A binder for this site on RsbS, the RsbT antagonist protein from Pirellulaceae, had to accommodate a mostly helical surface where greasy leucine and methionine side chains lie among arginine, lysine and glutamate. The binder was a nanobody of 116 residues, numbered sequentially rather than by an antibody scheme. All structures and binding outcomes here were computed, and none was measured.

Target sequence, possibly a single domain: MIHDSSEVPRVPMQLTSGCLVASIQIDLNDEVLFRFKRDLLEEIRQTQTRAVLLDVSGVDIMDRIEFEAICEIMRMSRLMGARAMLVGVKAEIACSLMDFDLDFSQMETALTLDQAFEKLQSNGASNGGRHESMQ

Starting nanobody: QVQLQESGGGLVQAGGSLRLSCAASGNVEKLDEMGWYRQAPGKEREFVAGISKDLTMQADSVKGRFTISRDNAKNTVYLQMNSLKPEDTAVYYCAADSKDSDGKYWGQGTQVTVSS

Co-folded model of the target and the binder:
Amino acid sequence: MIHDSSEVPRVPMQLTSGCLVASIQIDLNDEVLFRFKRDLLEEIRQTQTRAVLLDVSGVDIMDRIEFEAICEIMRMSRLMGARAMLVGVKAEIACSLMDFDLDFSQMETALTLDQAFEKLQSNGASNGGRHESMQ
Amino acid sequence: QVQLQESGGGLVQAGGSLRLSCAASGNVEKLDEMGWYRQAPGKEREFVAGISKDLTMQADSVKGRFTISRDNAKNTVYLQMNSLKPEDTAVYYCAADSKDSDGKYWGQGTQVTVSS
């Protein structure tokens, strides 16, 4: 067992069937967020991950800063060609997100990881194609 | 709406250098994540490099040779391409992801051709 002397907690990540699952159960302060973003993006690069599932089912409360950080991670994941999905959003968090007056119309979500994997198996669901701007 | 315009492509000898530019216009305050993709003939478009606020990422095939940077005052992202190889020959596209979930924006592309 490797002794880890780091004081900054890490977000656990697991690769399953080409999908990277991040289990968010800790506060995303600046130090945790920077490490998480770096580690997640490096994993996407190394494994050519096709989808990132951000599991927030263990989170009861999320403020605007934490949510904006989640959105930033999802956007960078998509920029690198991975599909990004937010999983397990509880009713309390959903209500808070509407209060933030943020546009979520394009955000992919799922109630559970099982539902997320079912959505990823959908025909033509890859985000590897070009997205054209509307004229 | 956001528009992305690439420039700086051309023909270069193997081992040479090029600098690509991507100028963003329109509602640019919605753009924090920008990057570059490339597509060689008969191949899928592939990620090359990306930049967020203080973090950059490069594909393994270009790491150590390509550097991405940003000039926020000009809303312009650069790709410095050094030690170019014939396999870098491709159309290079600028890409950006929107803060408000409008999806990904693409430029028209600029051709880079590396001769032996």

Each step made two replacements in the best binder so far, called the template, so neither replacement was tested alone.

## Step 1: positions 52 and 101

With Ser52Glu and Ser101Gly, predicted affinity stayed about level. In CDR2, Ser52 had hydrogen-bonded to target Glu72. The glutamate formed a salt bridge with target Lys37 and packed against Met76, but put negative charge beside Glu72, perhaps cancelling the benefit. Position 101 grazed target Gln106 either way. The template was kept.

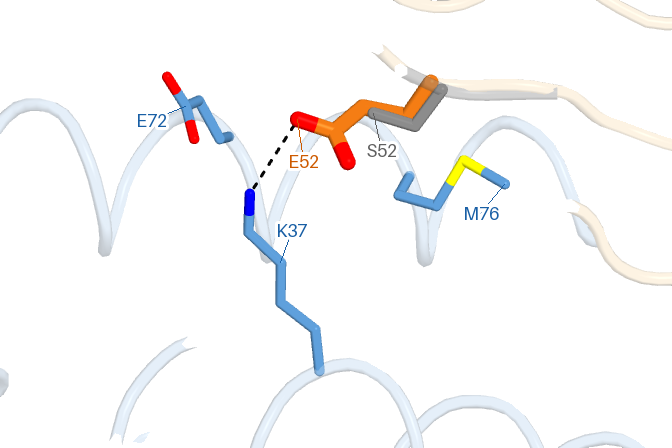
Ser52Glu with target Lys37, Glu72 and Met76; old side chains are gray, new ones orange and target residues blue. Throughout, dashed lines are the polar contacts of just the one model drawn; the text counts only contacts that most of the models share.

## Step 2: positions 53 and 57

The modelled grip of the Lys53Ser/Met57Phe variant neither tightened nor loosened appreciably. In CDR2, Ser53 gained a hydrogen bond to target Glu72. Phe57 retained methionine's packing on target Leu41 and Met80 and traded Glu42 and Arg45 for Leu79, apparently an even hydrophobic exchange. Neither replacement was adopted.

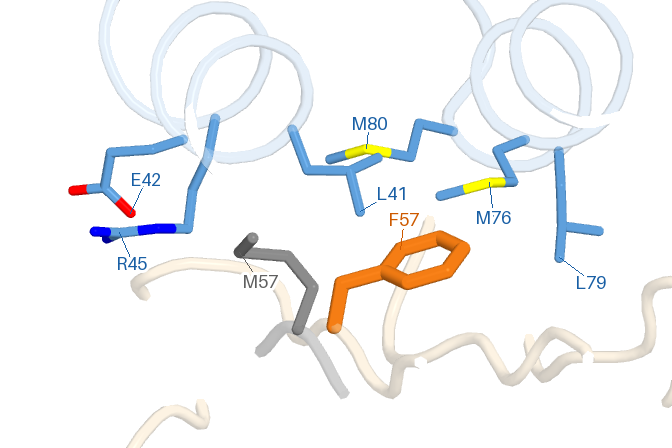
Met57Phe with target Leu41, Glu42, Arg45, Met76, Leu79 and Met80.

## Step 3: positions 51 and 54

Against the template, Ile51Trp with Asp54Leu lost heavily on predicted binding and was discarded. The original CDR2 residues had only brushed target Met76 and Phe34, respectively. The variant could not be placed reliably, so crowding by tryptophan and loss of the aspartate's polarity remained conjectures.

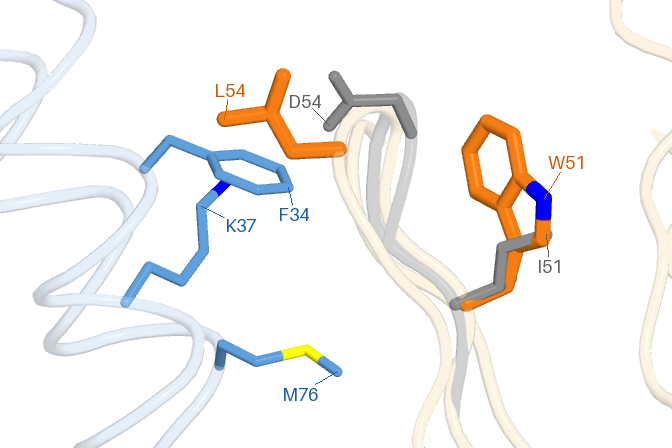
Asp54Leu and Ile51Trp, laid onto the earlier pose, with target Phe34, Lys37 and Met76.

## Step 4: positions 33 and 105

Glu33Met with Tyr105Trp was predicted to make the binder stick less tightly. Glu33 in CDR1 had formed a salt bridge with target Arg75. Methionine packed on target Glu72 and Met76 but could not pair with the arginine, and binder Ser52 lost its hydrogen bond. Position 105 made no steady contact before or after, so the lost polar interactions seemed the likelier cause. The template stood.

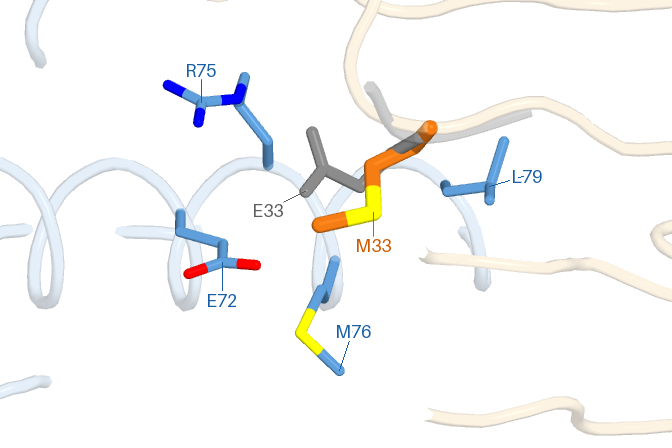
Glu33Met with target Glu72, Arg75, Met76 and Leu79.

## Step 5: positions 99 and 104

Variant Lys99Tyr/Lys104Tyr showed essentially no change in computed affinity. In CDR3, Tyr99 lay against target Arg75 as the lysine had. Tyr104 preserved the hydrogen bond to the target Arg78 backbone and the packing on Leu79, adding a bond to the Leu79 backbone and packing on Arg78. Positive charge therefore appeared dispensable at these positions. The lysines stayed in the template.

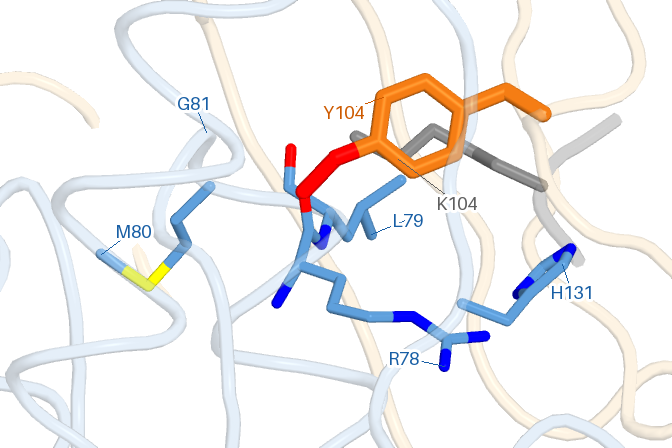
Lys104Tyr with target Arg78, Leu79, Met80, Gly81 and His131.

## Step 6: positions 34 and 97

For Met34Tyr with Asp97Tyr, predicted affinity fell. Position 34 in CDR1 merely skimmed target Leu79 in both forms. In CDR3, Tyr97 packed on target Arg75 and Leu79 but forfeited the aspartate's salt bridge with Arg78, and binder Lys104 lost its bond to that residue's backbone. Aromatic packing probably could not repay these losses. The pair was dropped.

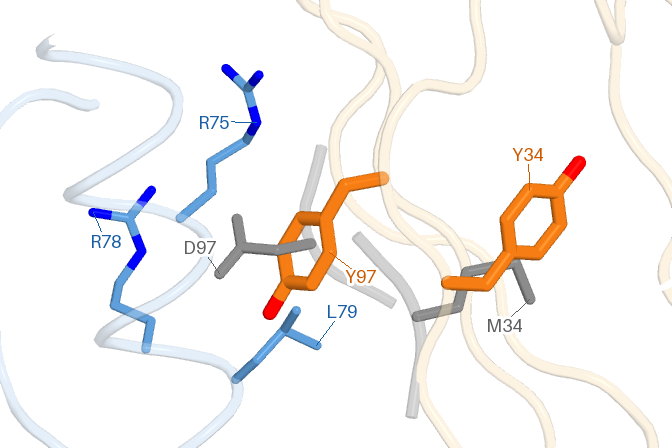
Asp97Tyr and Met34Tyr with target Arg75, Arg78 and Leu79.

## Step 7: positions 35 and 55

The modelled grip of the Gly35Arg/Leu55Asn variant loosened sharply. Gly35 in CDR1 had lightly touched target Leu79, while Leu55 in CDR2 had rested on target Lys37, Arg38 and Leu41. No dependable pose emerged. Arginine may have lacked room, or asparagine may have suited leucine's hydrophobic seat poorly. The template was unchanged.

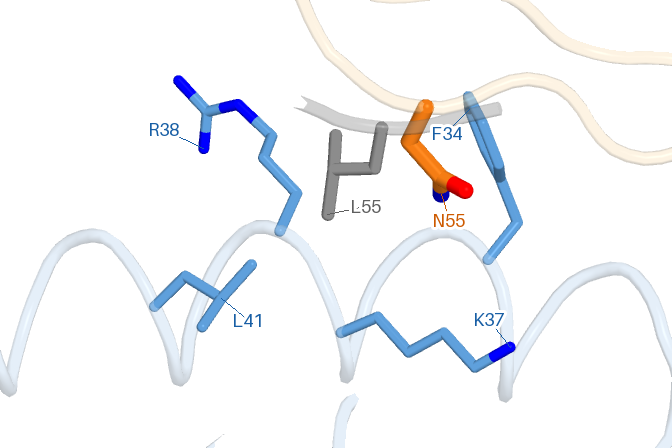
Leu55Asn with target Phe34, Lys37, Arg38 and Leu41.

## Step 8: positions 96 and 104

Ala96Trp with Lys104Val likely lost to the template on binding, according to the prediction. In CDR3, Trp96 gave up alanine's marginal contact with target Leu79. Val104 only grazed target His131, losing the Leu79 packing and the bond to the Arg78 backbone. Unlike lysine or tyrosine, valine has a short side chain with no hydrogen-bond donor, which may explain the decline. Neither replacement was retained.

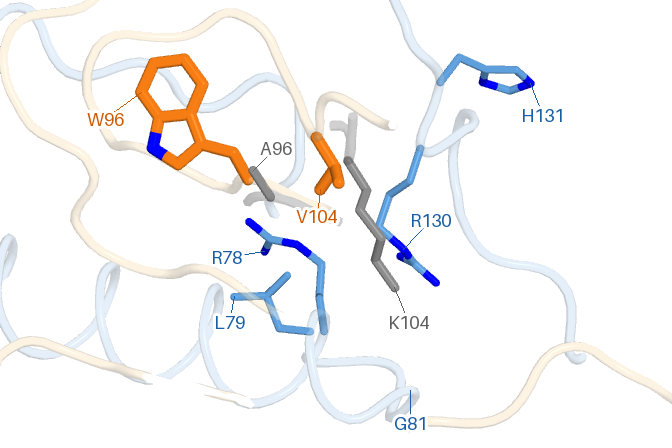
Lys104Val and Ala96Trp with target Arg78, Leu79, Gly81, Arg130 and His131.

## Step 9: positions 51 and 100

Ile51Val with Asp100Asn left the binder predicted to stick much as before. Val51 stayed at the fringe of the interface, brushing target Leu79 as well as Met76. Asn100 in CDR3 gained faint contacts with target Asp103 and Gln106, while binder Lys99 left target Arg75. These conservative replacements seemed to matter little and were not adopted.

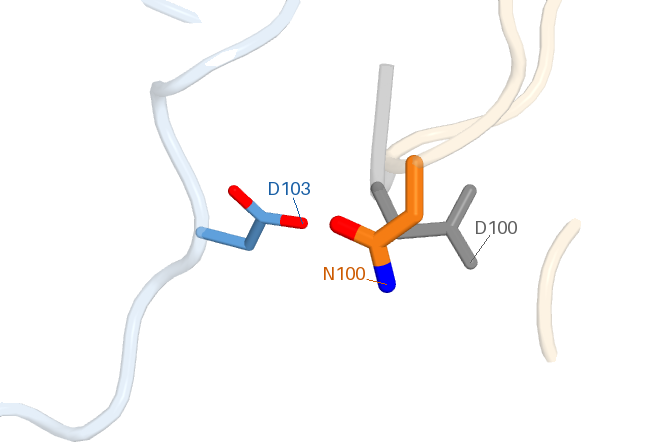
Asp100Asn with target Asp103.

## Step 10: positions 30 and 98

Variant Lys30Asp/Ser98Asp brought a gain in computed affinity. Ser98 in CDR3 had scarcely reached target Arg75, whereas Asp98 hydrogen-bonded through its backbone to target Arg78. Position 30 in CDR1 had no steady contact in either form. Elsewhere, binder Lys63 gained a salt bridge with target Glu42, and binder Leu55 left target Arg38. Added negative charge may have complemented this arginine-rich surface. Both replacements entered the template.

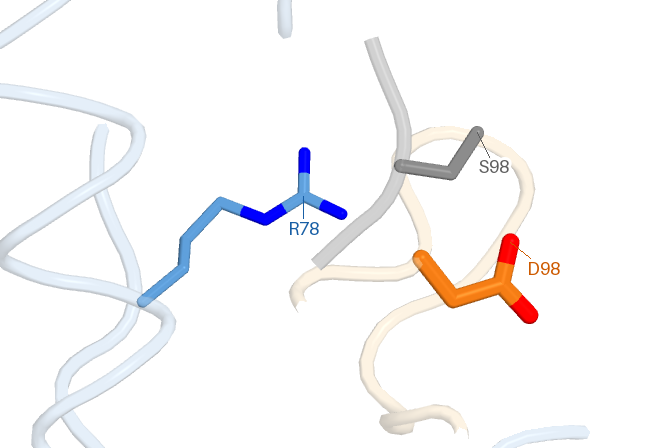
Ser98Asp with target Arg78, the old binder laid onto the new pose.

## Step 11: positions 54 and 55

For Asp54Arg with Leu55Glu, predicted affinity fell below that of the new template. There, Asp54 formed a salt bridge with target Lys37 and a backbone hydrogen bond to Glu72, despite sharing the latter's charge. Arg54 lost both, and Glu55 kept leucine's contact with target Lys37 but not Leu41. Either the charge reversal or the lost hydrophobic packing could have been responsible. The pair was discarded.

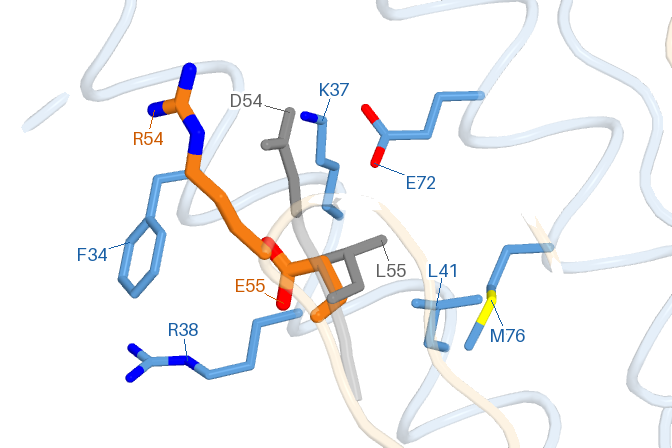
Leu55Glu and Asp54Arg with target Phe34, Lys37, Arg38, Leu41, Glu72 and Met76.

## Step 12: positions 95 and 96

The modelled grip of the Ala95Ser/Ala96Leu variant loosened greatly. Both alanines, at the base of CDR3, had made only glancing contact with target Leu79, and the variant had no trustworthy pose. Such slight contacts did not explain the loss, although larger side chains had now accompanied a predicted decline twice at position 96. The template was retained.

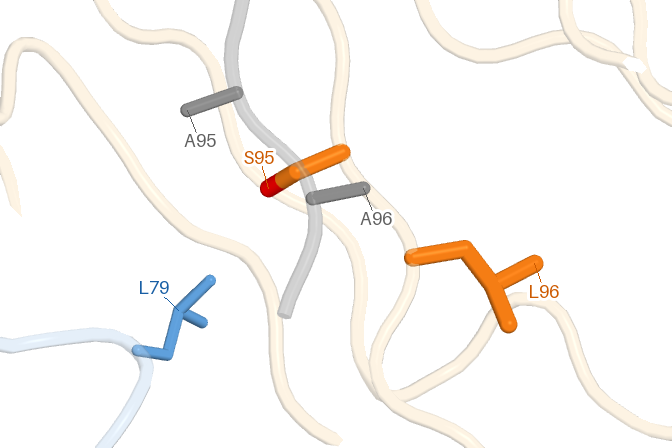
Ala95Ser and Ala96Leu with target Leu79.

## Step 13: positions 33 and 50

Against the template, Glu33Asp with Gly50Pro likely lost on binding, by a wide predicted margin, and was dropped. Glu33 had packed on target Arg75 and Met76 and paired with the arginine's charge, while Gly50 in CDR2 had skimmed target Met76 and Leu79. The variant's placement was uncertain. Aspartate may have been too short, or proline may have distorted the backbone.

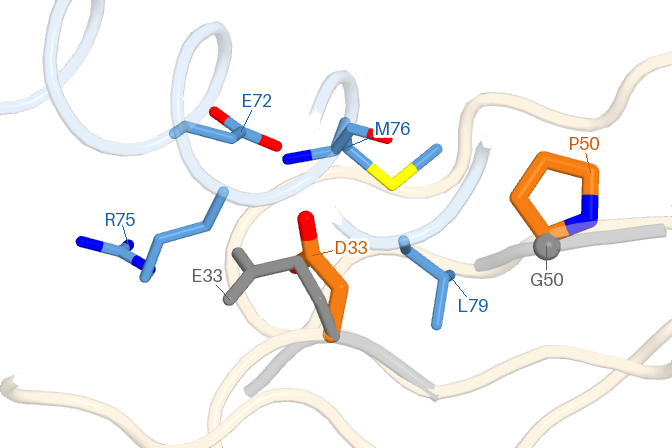
Glu33Asp and Gly50Pro, laid onto the earlier pose, with target Glu72, Arg75, Met76 and Leu79.

## Step 14: positions 56 and 57

Thr56Glu with Met57Asp was predicted to make the binder stick more tightly. Asp57 exchanged methionine's packing on target Leu41, Arg45 and Met80 for a salt bridge with Arg45, while position 56 remained without a steady partner. Binder Asp54 gained packing on target Glu72. Target Glu42 lost its bridge to binder Lys63, but also its unfavorable proximity to binder Asp60. Since phenylalanine had accompanied only a tie, charge pairing plausibly suited position 57 better than hydrophobic bulk. Both replacements were carried forward.

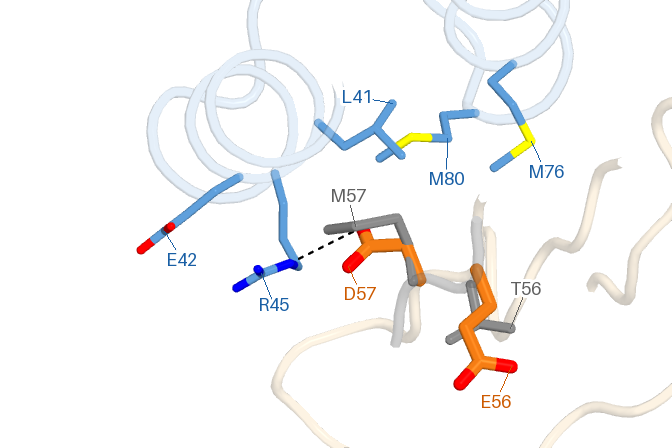
Met57Asp and Thr56Glu with target Leu41, Glu42, Arg45, Met76 and Met80.

## Step 15: positions 99 and 104

Variant Lys99Asn/Lys104Pro showed a large loss in computed affinity. Asn99 removed a like charge near target Arg75 but also lost the packing there. Pro104, unable to donate a hydrogen bond, made no steady contact where lysine had held target Arg78 and Leu79. Binder Asp98 and Ser101 lost their backbone bonds to target Arg78 as well, suggesting that CDR3 had been disturbed more widely. The template was kept.

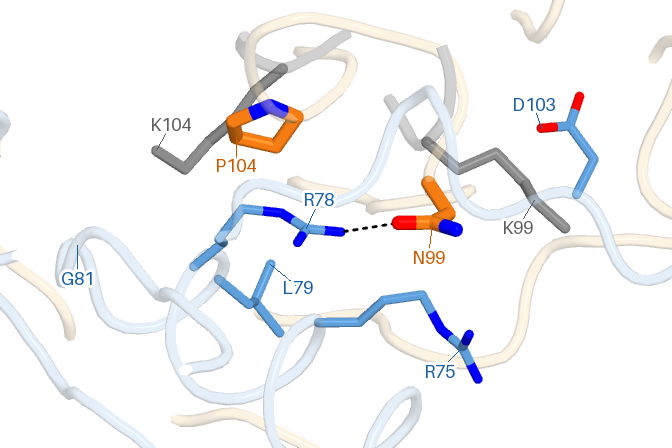
Lys99Asn and Lys104Pro with target Arg75, Arg78, Leu79, Gly81 and Asp103.

## The resulting design

The best design was that of step 14, carrying Lys30Asp, Ser98Asp, Thr56Glu and Met57Asp. Its interface was confidently modelled, and its predicted binding was far better than the starting nanobody's.

Final sequence: QVQLQESGGGLVQAGGSLRLSCAASGNVEDLDEMGWYRQAPGKEREFVAGISKDLEDQADSVKGRFTISRDNAKNTVYLQMNSLKPEDTAVYYCAADDKDSDGKYWGQGTQVTVSS

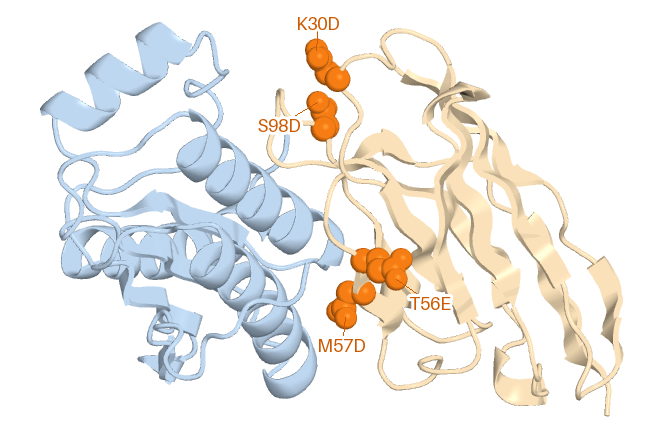
The final complex, with the target pale blue, the binder pale orange and side chains differing from the start as orange spheres.

The predictions favored acidic binder residues facing the target's basic ones: Asp32 and Glu33 at Arg75, Asp97 at Arg78, Asp54 at Lys37, and Asp57 and Asp60 at Arg45. Around these, binder Leu55 and Phe47 supplied hydrophobic cover for target Leu41, Met76 and Met80. Binder Ser52 hydrogen-bonded to target Glu72, Tyr37 to the target backbone at Leu79 and Gly81, and the backbones of Asp98 and Ser101 to target Arg78. Position 104 appeared to need a long hydrogen-bond donor, either lysine or tyrosine.

With the caution that replacements came in pairs, the predictions favored keeping the acids at binder positions 33, 54 and 97 and the leucine at 55. They argued against bulky residues at 35, 51 and 96, and against proline at 50 or 104.